User: The target is a signal peptide and transmembrane protein from Pirellulaceae.

Target sequence: MSVTISIAPTSEDTWIIRNAVYRWLVARVADLHADQPDVVEQLTISGYCGGISLDRHLQESPELARRIADALRATIDHIRTHAGPLTDDSDAPWPELQPQVCTALDDLQLLLDRFAVVADP

Starting minibinder, the first reference: MKKDEKIKLAFKELEYQLEYFEKLAKNDPNPESYKENFLNKLKNAKKYLKKQGKISPDDDFIYDELEKIYEKIKKFDPDYSLEELIKDFF

Backbone model:
């Protein structure tokens, strides 16, 4: 089962990942951004709904949409710069898929960088 | 967060997801797969919400949200049943 993060309703603007990797990523957001429970709750609920449409969240609640994107970007940056490919490699659900997770995080970072440009007030 | 707020967030995201599928299905000769994908997402969201607390069939706002979802599903499956959507949700 897959979860999407989208910044527009096109395949080029949509990131797709297995549900377990998405939940792992949201757990990392929760670890690093415990002071933003609304961000974590939205990411959690949206995952169970099949994904999160950041472009629509931007229209409805621009401050929250920016905080979600920024929290995801900061979390990915922390994962990618901490002491190895993944700081919790022993906790990664599929160690044999670790290079694919790294690639997926890099892809998501690029998507979120594009979203940050369009979301800039 | 309270259960009713979680339910409203879930329905809002489901609405956004359905709008995405509607745009993709516009030029697709086989739109049935988009409906099936969406109904699976609805079932997963329902499982999550039931874990947060009991969903009462007396909660009027649930029916309002299901009607909004139903109206969007009809755009790519005109024969879709509101009664089945309600039964699937509860």
């Amino acid at each position: 089962m897959s979860v999407t993060i989208s910044i527009a309703p096109t395949s080029e603007d949509t990131w797709i990942i297995r549900n377990a990797v998405y939940r792992w990523l949201v757990a990392r957001v929760a670890d690093l951004h415990a002071d933003q429970p609304d961000v974590v709750e939205q990411l959690t609920i949206s995952g169970y709904c099949g994904g999160i449409s950041l472009d629509r969240h931007l229209q409805e609640s621009p401050e929250l949409a920016r905080r979600i994107a920024d929290a995801l970007r900061a979390t990915i940056d922390h994962i990618r710069t901490h002491a190895g490919p993944l700081t919790d490699d022993s906790d990664a659900p599929w160690p044999e898929l670790q290079p694919q997770v790294c690639t997926a995080l890099d892809d998501l970072q690029l998507l979120l960088d594009r979203f940050a440009v369009v979301a800039d007030p | 967060m309270k259960k009713d707020e979680k339910i409203k967030l879930a329905f809002k995201e489901l609405e956004y997801q359905l709008e995405y599928f509607e745009k993709l299905a516009k030029n697709d000769p086989n739109p049935e797969s988009y409906k099936e994908n969406f109904l699976n997402k609805l079932k997963n969201a329902k499982k999550y919400l039931k874990k947060q607390g009991k969903i009462s069939p007396d909660d009027d706002f649930i029916y309002d949200e299901l009607e909004k979802i139903y109206e969007k599903i009809k755009k790519f499956d005109p024969d879709y049943s509101l009664e089945e959507l309600i039964k699937d949700f509860f």

Advisor: All structures and effects on binding here are computed predictions, not measurements.

User: Binder L14 touches target C49, Y20 meets target P9 and T14, and Y48 meets target E41, T44, I45 and Y48. Is L14T/Y20R/A45M/Y48W worth synthesizing for tighter binding?

Advisor: No, it is predicted to bind worse. M45 packs against target C49, but T14 only grazes it, and W48 lacks the hydrogen bond to target E41. Either loss could contribute.

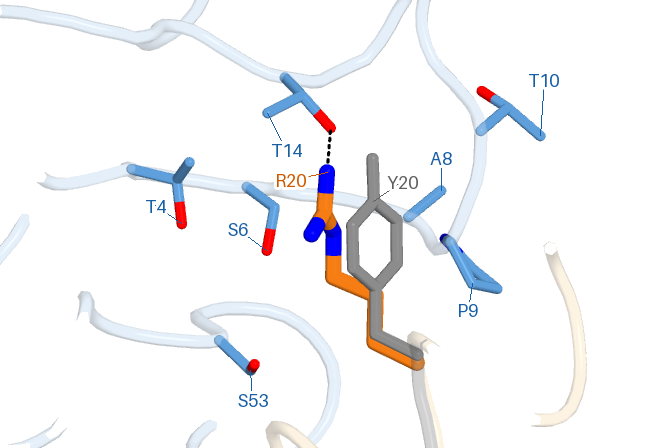
Y20R near target P9 and T14, with the old side chain gray, the new orange and target residues blue. These views use one predicted model apiece and draw its polar contacts as dashes; the text goes by what most predictions agree on, which may be fewer bonds.

User: Binder Y16 lies against target S53, R56 and H57; E67 has no steady contact. How does Y16H/E67K alter the interaction?

Advisor: The predicted interaction is enhanced, and this becomes the reference. H16, on helix 1, keeps those neighbors and adds a hydrogen bond to target E60. That probably explains the gain, since K67 makes no lasting contact.

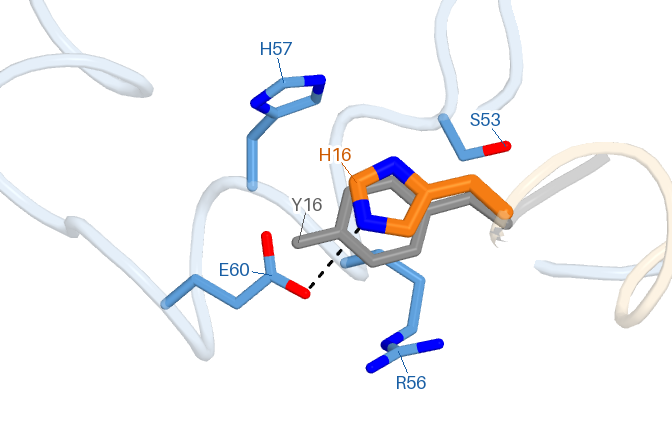
Y16H beside target S53, R56, H57 and E60.

User: Binder E13 hydrogen-bonds to target S46, S53 and H57. What happens with E13L/H16S/Y20T/A45Q?

Advisor: Predicted binding decreases. L13 rests on target I45 and C49 but cannot make those bonds, while the shorter S16 and T20 miss target E60 and T14. The cost may be shared.

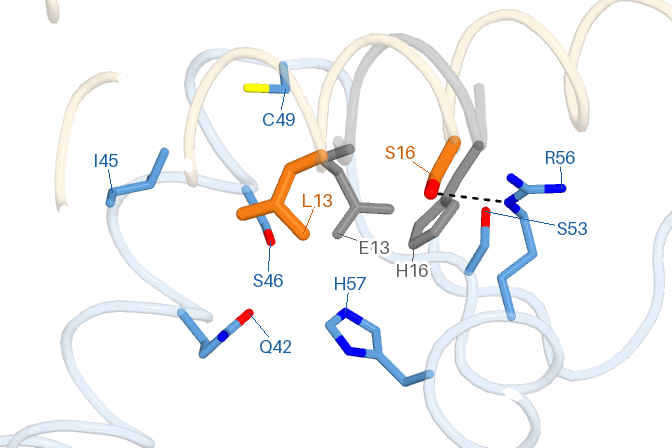
E13L and H16S near target I45, C49 and R56.

User: Binder K12 grazes target E60, E13 has its hydrogen bonds, K41 touches target C49 and G50, and P29 has no steady partner. Would K12R/E13S/P29K/K41A bind weaker or stronger than the reference?

Advisor: Stronger, by prediction, so all four replacements enter the reference. R12 forms a salt bridge with target E60, S13 hydrogen-bonds to target Q42, and A41 still touches target C49. Binder Q17 gains a bond to the target's S53 backbone. The charge pair may help, and smaller side chains may let the helices settle differently.

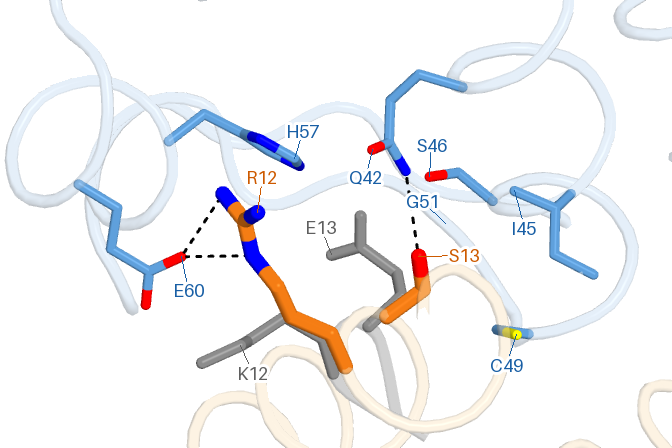
E13S and K12R near target Q42, C49 and E60.

User: Binder Q17 bonds to target S53, K23 and N27 contact target P9, and K51 bonds to target Y48. Does Q17N/K23R/N27L/K51G hold on as well?

Advisor: No, it is expected to hold far less well. The shorter N17 bonds to the target backbone at C49 and G51 instead, and L27 and G51 of the binder lose their hydrogen bonds. Losing several polar anchors together is a plausible cause.

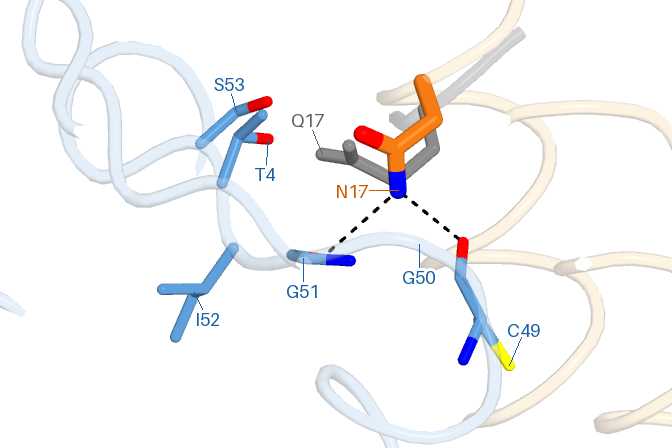
Q17N near target C49, G51 and S53.

User: Binder L14 and L24 touch target C49 and T10, while Q17 and Y20 bond to target S53 and T14. Is L14N/Q17E/Y20F/L24W worth making?

Advisor: No, predicted binding is much worse. E17 keeps the bonds to target S53, but F20 has no hydroxyl for target T14, and N14 and W24 scarcely reach the target. Poorer packing probably compounds the missing bond.

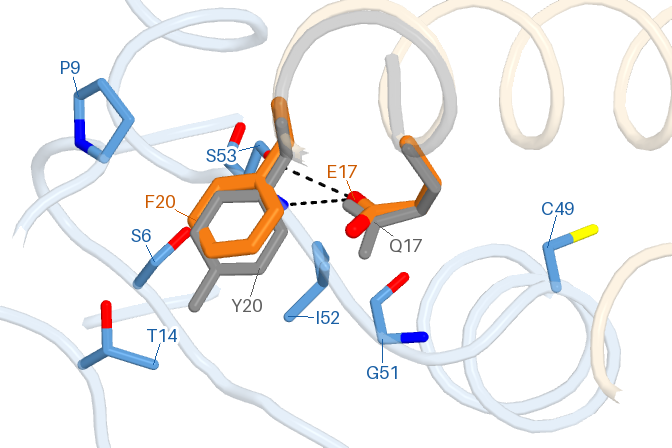
Q17E and Y20F near target P9, T14 and S53.

User: Binder R12 pairs with target E60, and L14, Y20 and L24 rest on target C49, P9 and T10. How does R12H/L14V/Y20R/L24S alter the interaction?

Advisor: The computed interaction is greatly diminished. No reliable bound arrangement emerges, so contacts cannot explain why.

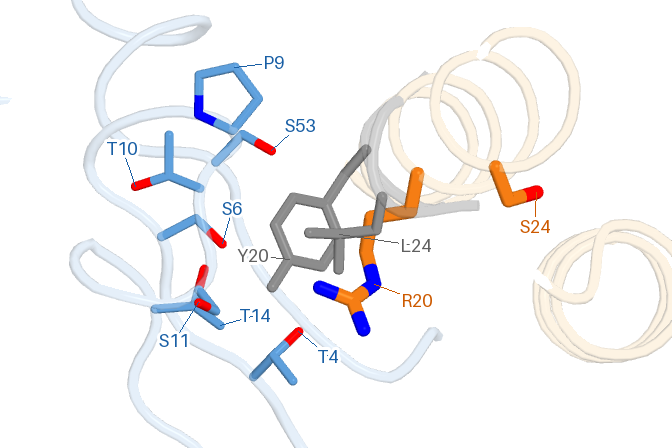
Y20R and L24S near target P9, T10 and T14.

User: Binder N44 touches target M1 and Y48, while Q17, Y20 and the binder's Y48 bond to target S53, T14 and E41. What happens with Q17H/Y20T/N44V/Y48R?

Advisor: Predicted binding falls sharply. Those bonds disappear, although T20 picks up target S53, and V44 makes only glancing contact. Removing both tyrosine rings probably costs packing too.

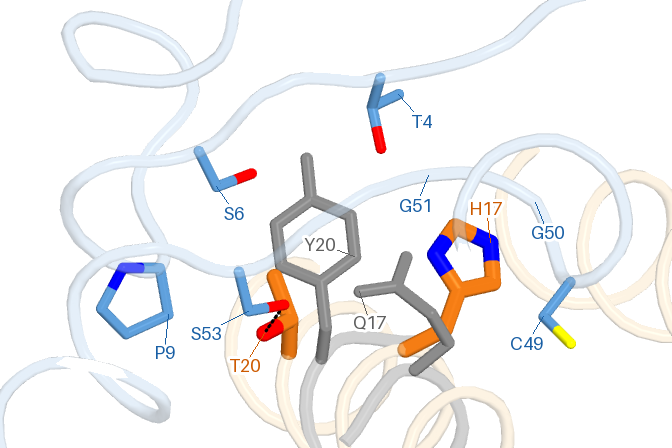
Q17H and Y20T near target P9, G50 and S53.

User: Binder L9 touches target Q42 and I45, H16 bonds to target E60, A41 meets target C49, and N44 meets target M1 and Y48. Is L9F/H16E/A41Y/N44R weaker or stronger?

Advisor: Much weaker, the prediction says. Y41 gains broad contact, but E16 sits near target E60 and R44 near target R23. Repulsion between like charges may outweigh the added packing.

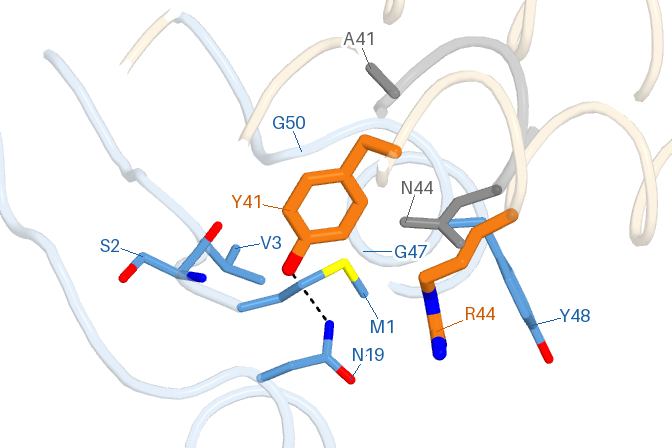
A41Y and N44R near target M1, S2 and N19.

User: Binder S13, H16, Q17 and Y20 bond to target Q42, E60, S53 and T14, respectively. Does S13D/H16W/Q17F/Y20H hold on as well?

Advisor: No, its modelled hold is weaker. D13 and H20 retain their hydrogen-bond partners, but W16 and F17 do not, suggesting that aromatic bulk substitutes poorly for those bonds.

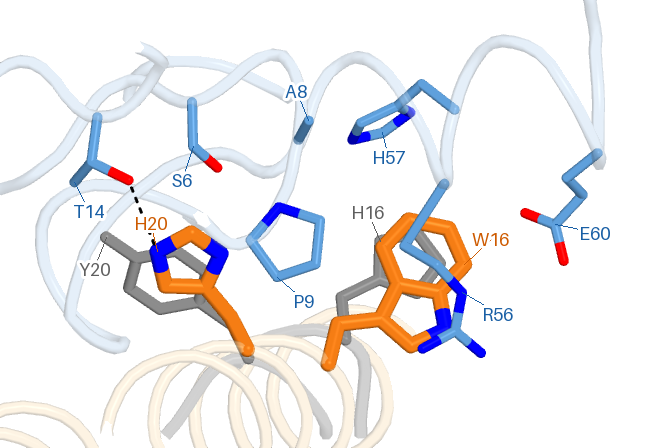
Y20H and H16W near target T14, R56 and E60.

User: Binder K6 grazes target E41, H16 and Q17 bond to target E60 and S53, and A41 touches target C49. Is K6L/H16N/Q17M/A41L worth synthesizing?

Advisor: No, it is predicted to bind far worse. The leucines add packing, but N16 bonds to target R56 instead, and M17 merely rests on target G50. Again, lost polar contacts are plausible causes.

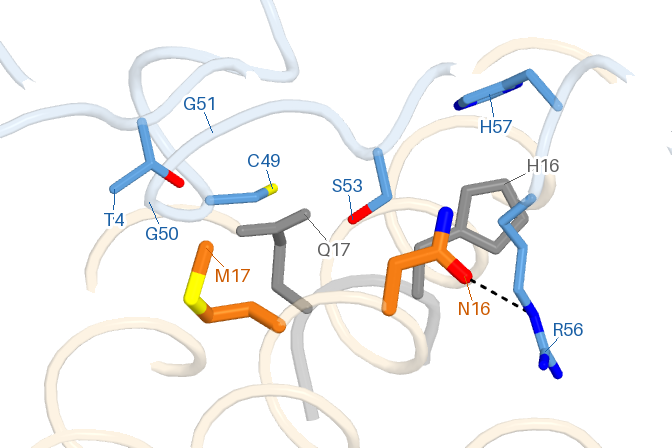
Q17M and H16N near target G50, S53 and R56.

User: Binder L9, A10 and L14 face the target's I45 and C49 patch, and R12 pairs with target E60. How does L9F/A10V/R12Y/L14F alter the interaction?

Advisor: It is greatly diminished in the prediction. Y12 trades the salt bridge for a neutral hydrogen bond, and F9 loses target Q42. The larger side chains still touch the patch, so the contacts explain the size of the drop poorly.

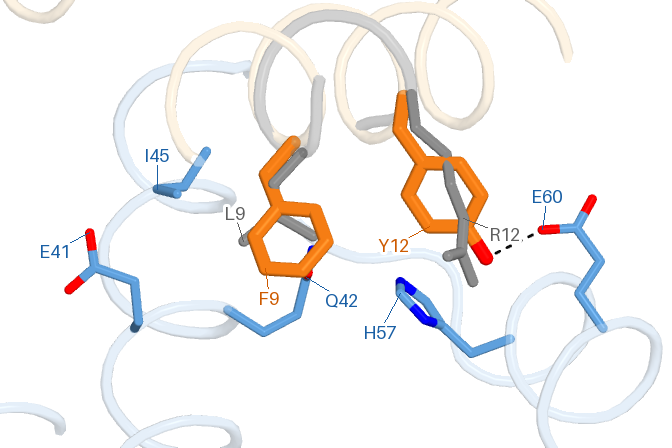
L9F and R12Y near target Q42, I45 and E60.

User: Binder A10 skims target I45 and C49, and binder Y48 contacts target E41, I45 and Y48. What happens with A10F/Y48Q?

Advisor: Binding is expected to decrease. F10 packs against target I45 and Y48, but Q48 loses target E41 and I45. The added ring apparently fails to compensate for the tyrosine.

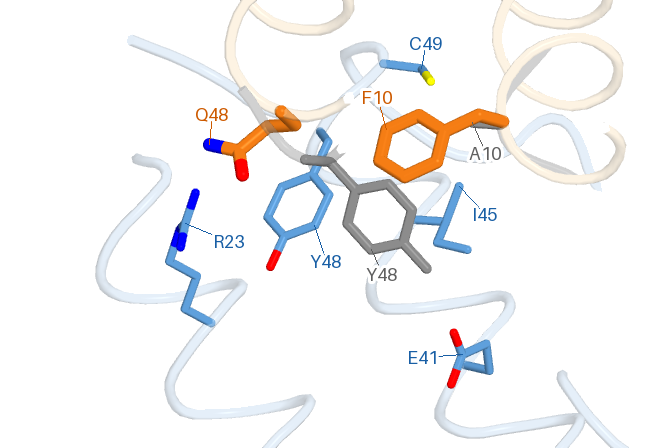
Y48Q and A10F near target E41, I45 and Y48.

User: Binder E19 pairs with target R56, A10 skims target I45, and Y20 and L24 cover target P9 and T10. Would A10E/E19Y/Y20F/L24F be weaker or stronger?

Advisor: Far weaker, by prediction, with no dependable placement on the target. A charge beside a hydrophobic patch and a lost salt bridge could both hurt, but that is conjecture.

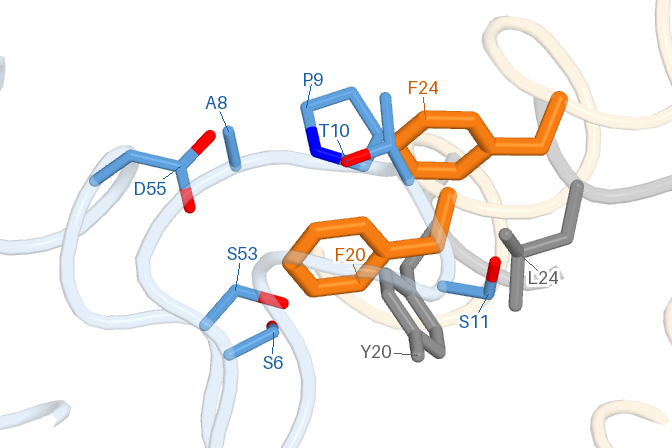
Y20F and L24F, overlaid on the reference's pose, near target P9 and T10.

User: Binder L9 touches target Q42 and I45, and K23 touches target P9. Does L9I/K23S hold on as well?

Advisor: Yes, about as well in the prediction, and the reference stays. I9 still meets target I45 and S23 still meets target P9, which may be enough.

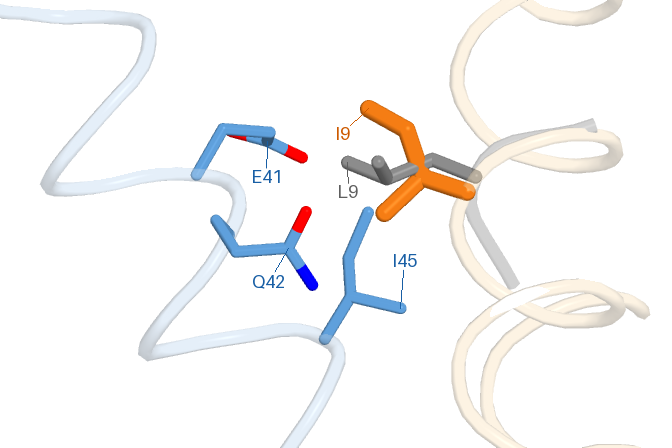
L9I beside target E41, Q42 and I45.

User: Binder L9 and L24 touch target I45 and T10, H16 bonds to target E60, and D58 has no steady contact. Is L9I/H16Y/L24M/D58F worth making?

Advisor: No, predicted binding is worse. Y16 keeps its packing but loses the bond to target E60, and binder R12 loses its salt bridge. This fits the earlier gain with histidine, though neither trial isolates it.

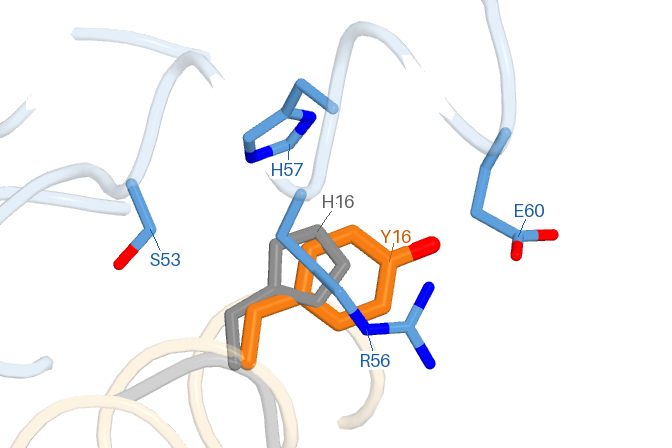
H16Y beside target R56, H57 and E60.

User: Which design is best overall, and what does this target want?

Advisor: The best carries K12R, E13S, Y16H, P29K, K41A and E67K, and is predicted to bind far better than the start.

Its sequence: MKKDEKIKLAFRSLEHQLEYFEKLAKNDKNPESYKENFLNALKNAKKYLKKQGKISPDDDFIYDELKKIYEKIKKFDPDYSLEELIKDFF

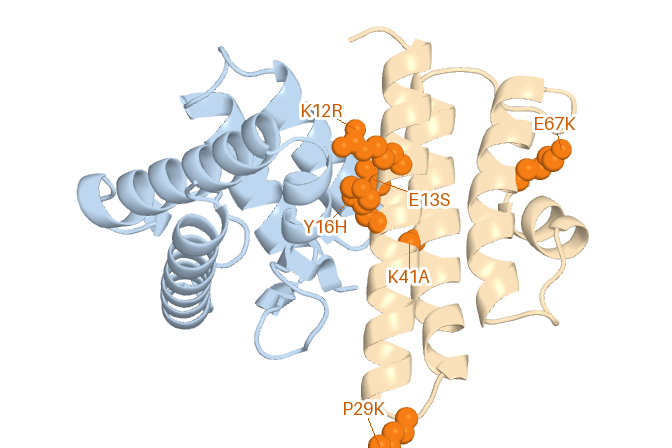
The final complex, with the target pale blue, the binder pale orange and changed side chains as orange spheres.

The predictions favor well-matched polar groups along binder helix 1: arginine at 12 and histidine at 16 for target E60, serine at 13 for target Q42, glutamine at 17 for target S53, and glutamate at 19 for target R56. They also favor tyrosines at binder 20 and 48, whose rings pack while their hydroxyls reach target T14 and E41. Around target I45 and C49, modest aliphatic side chains suit the binder: leucine or isoleucine at 9, leucine at 14, and alanine at 10 and 41.

They disfavor like charges near target E60 or R23, and trading hydrogen bonds for bulk. Because the replacements come in groups, each single-position preference remains an inference.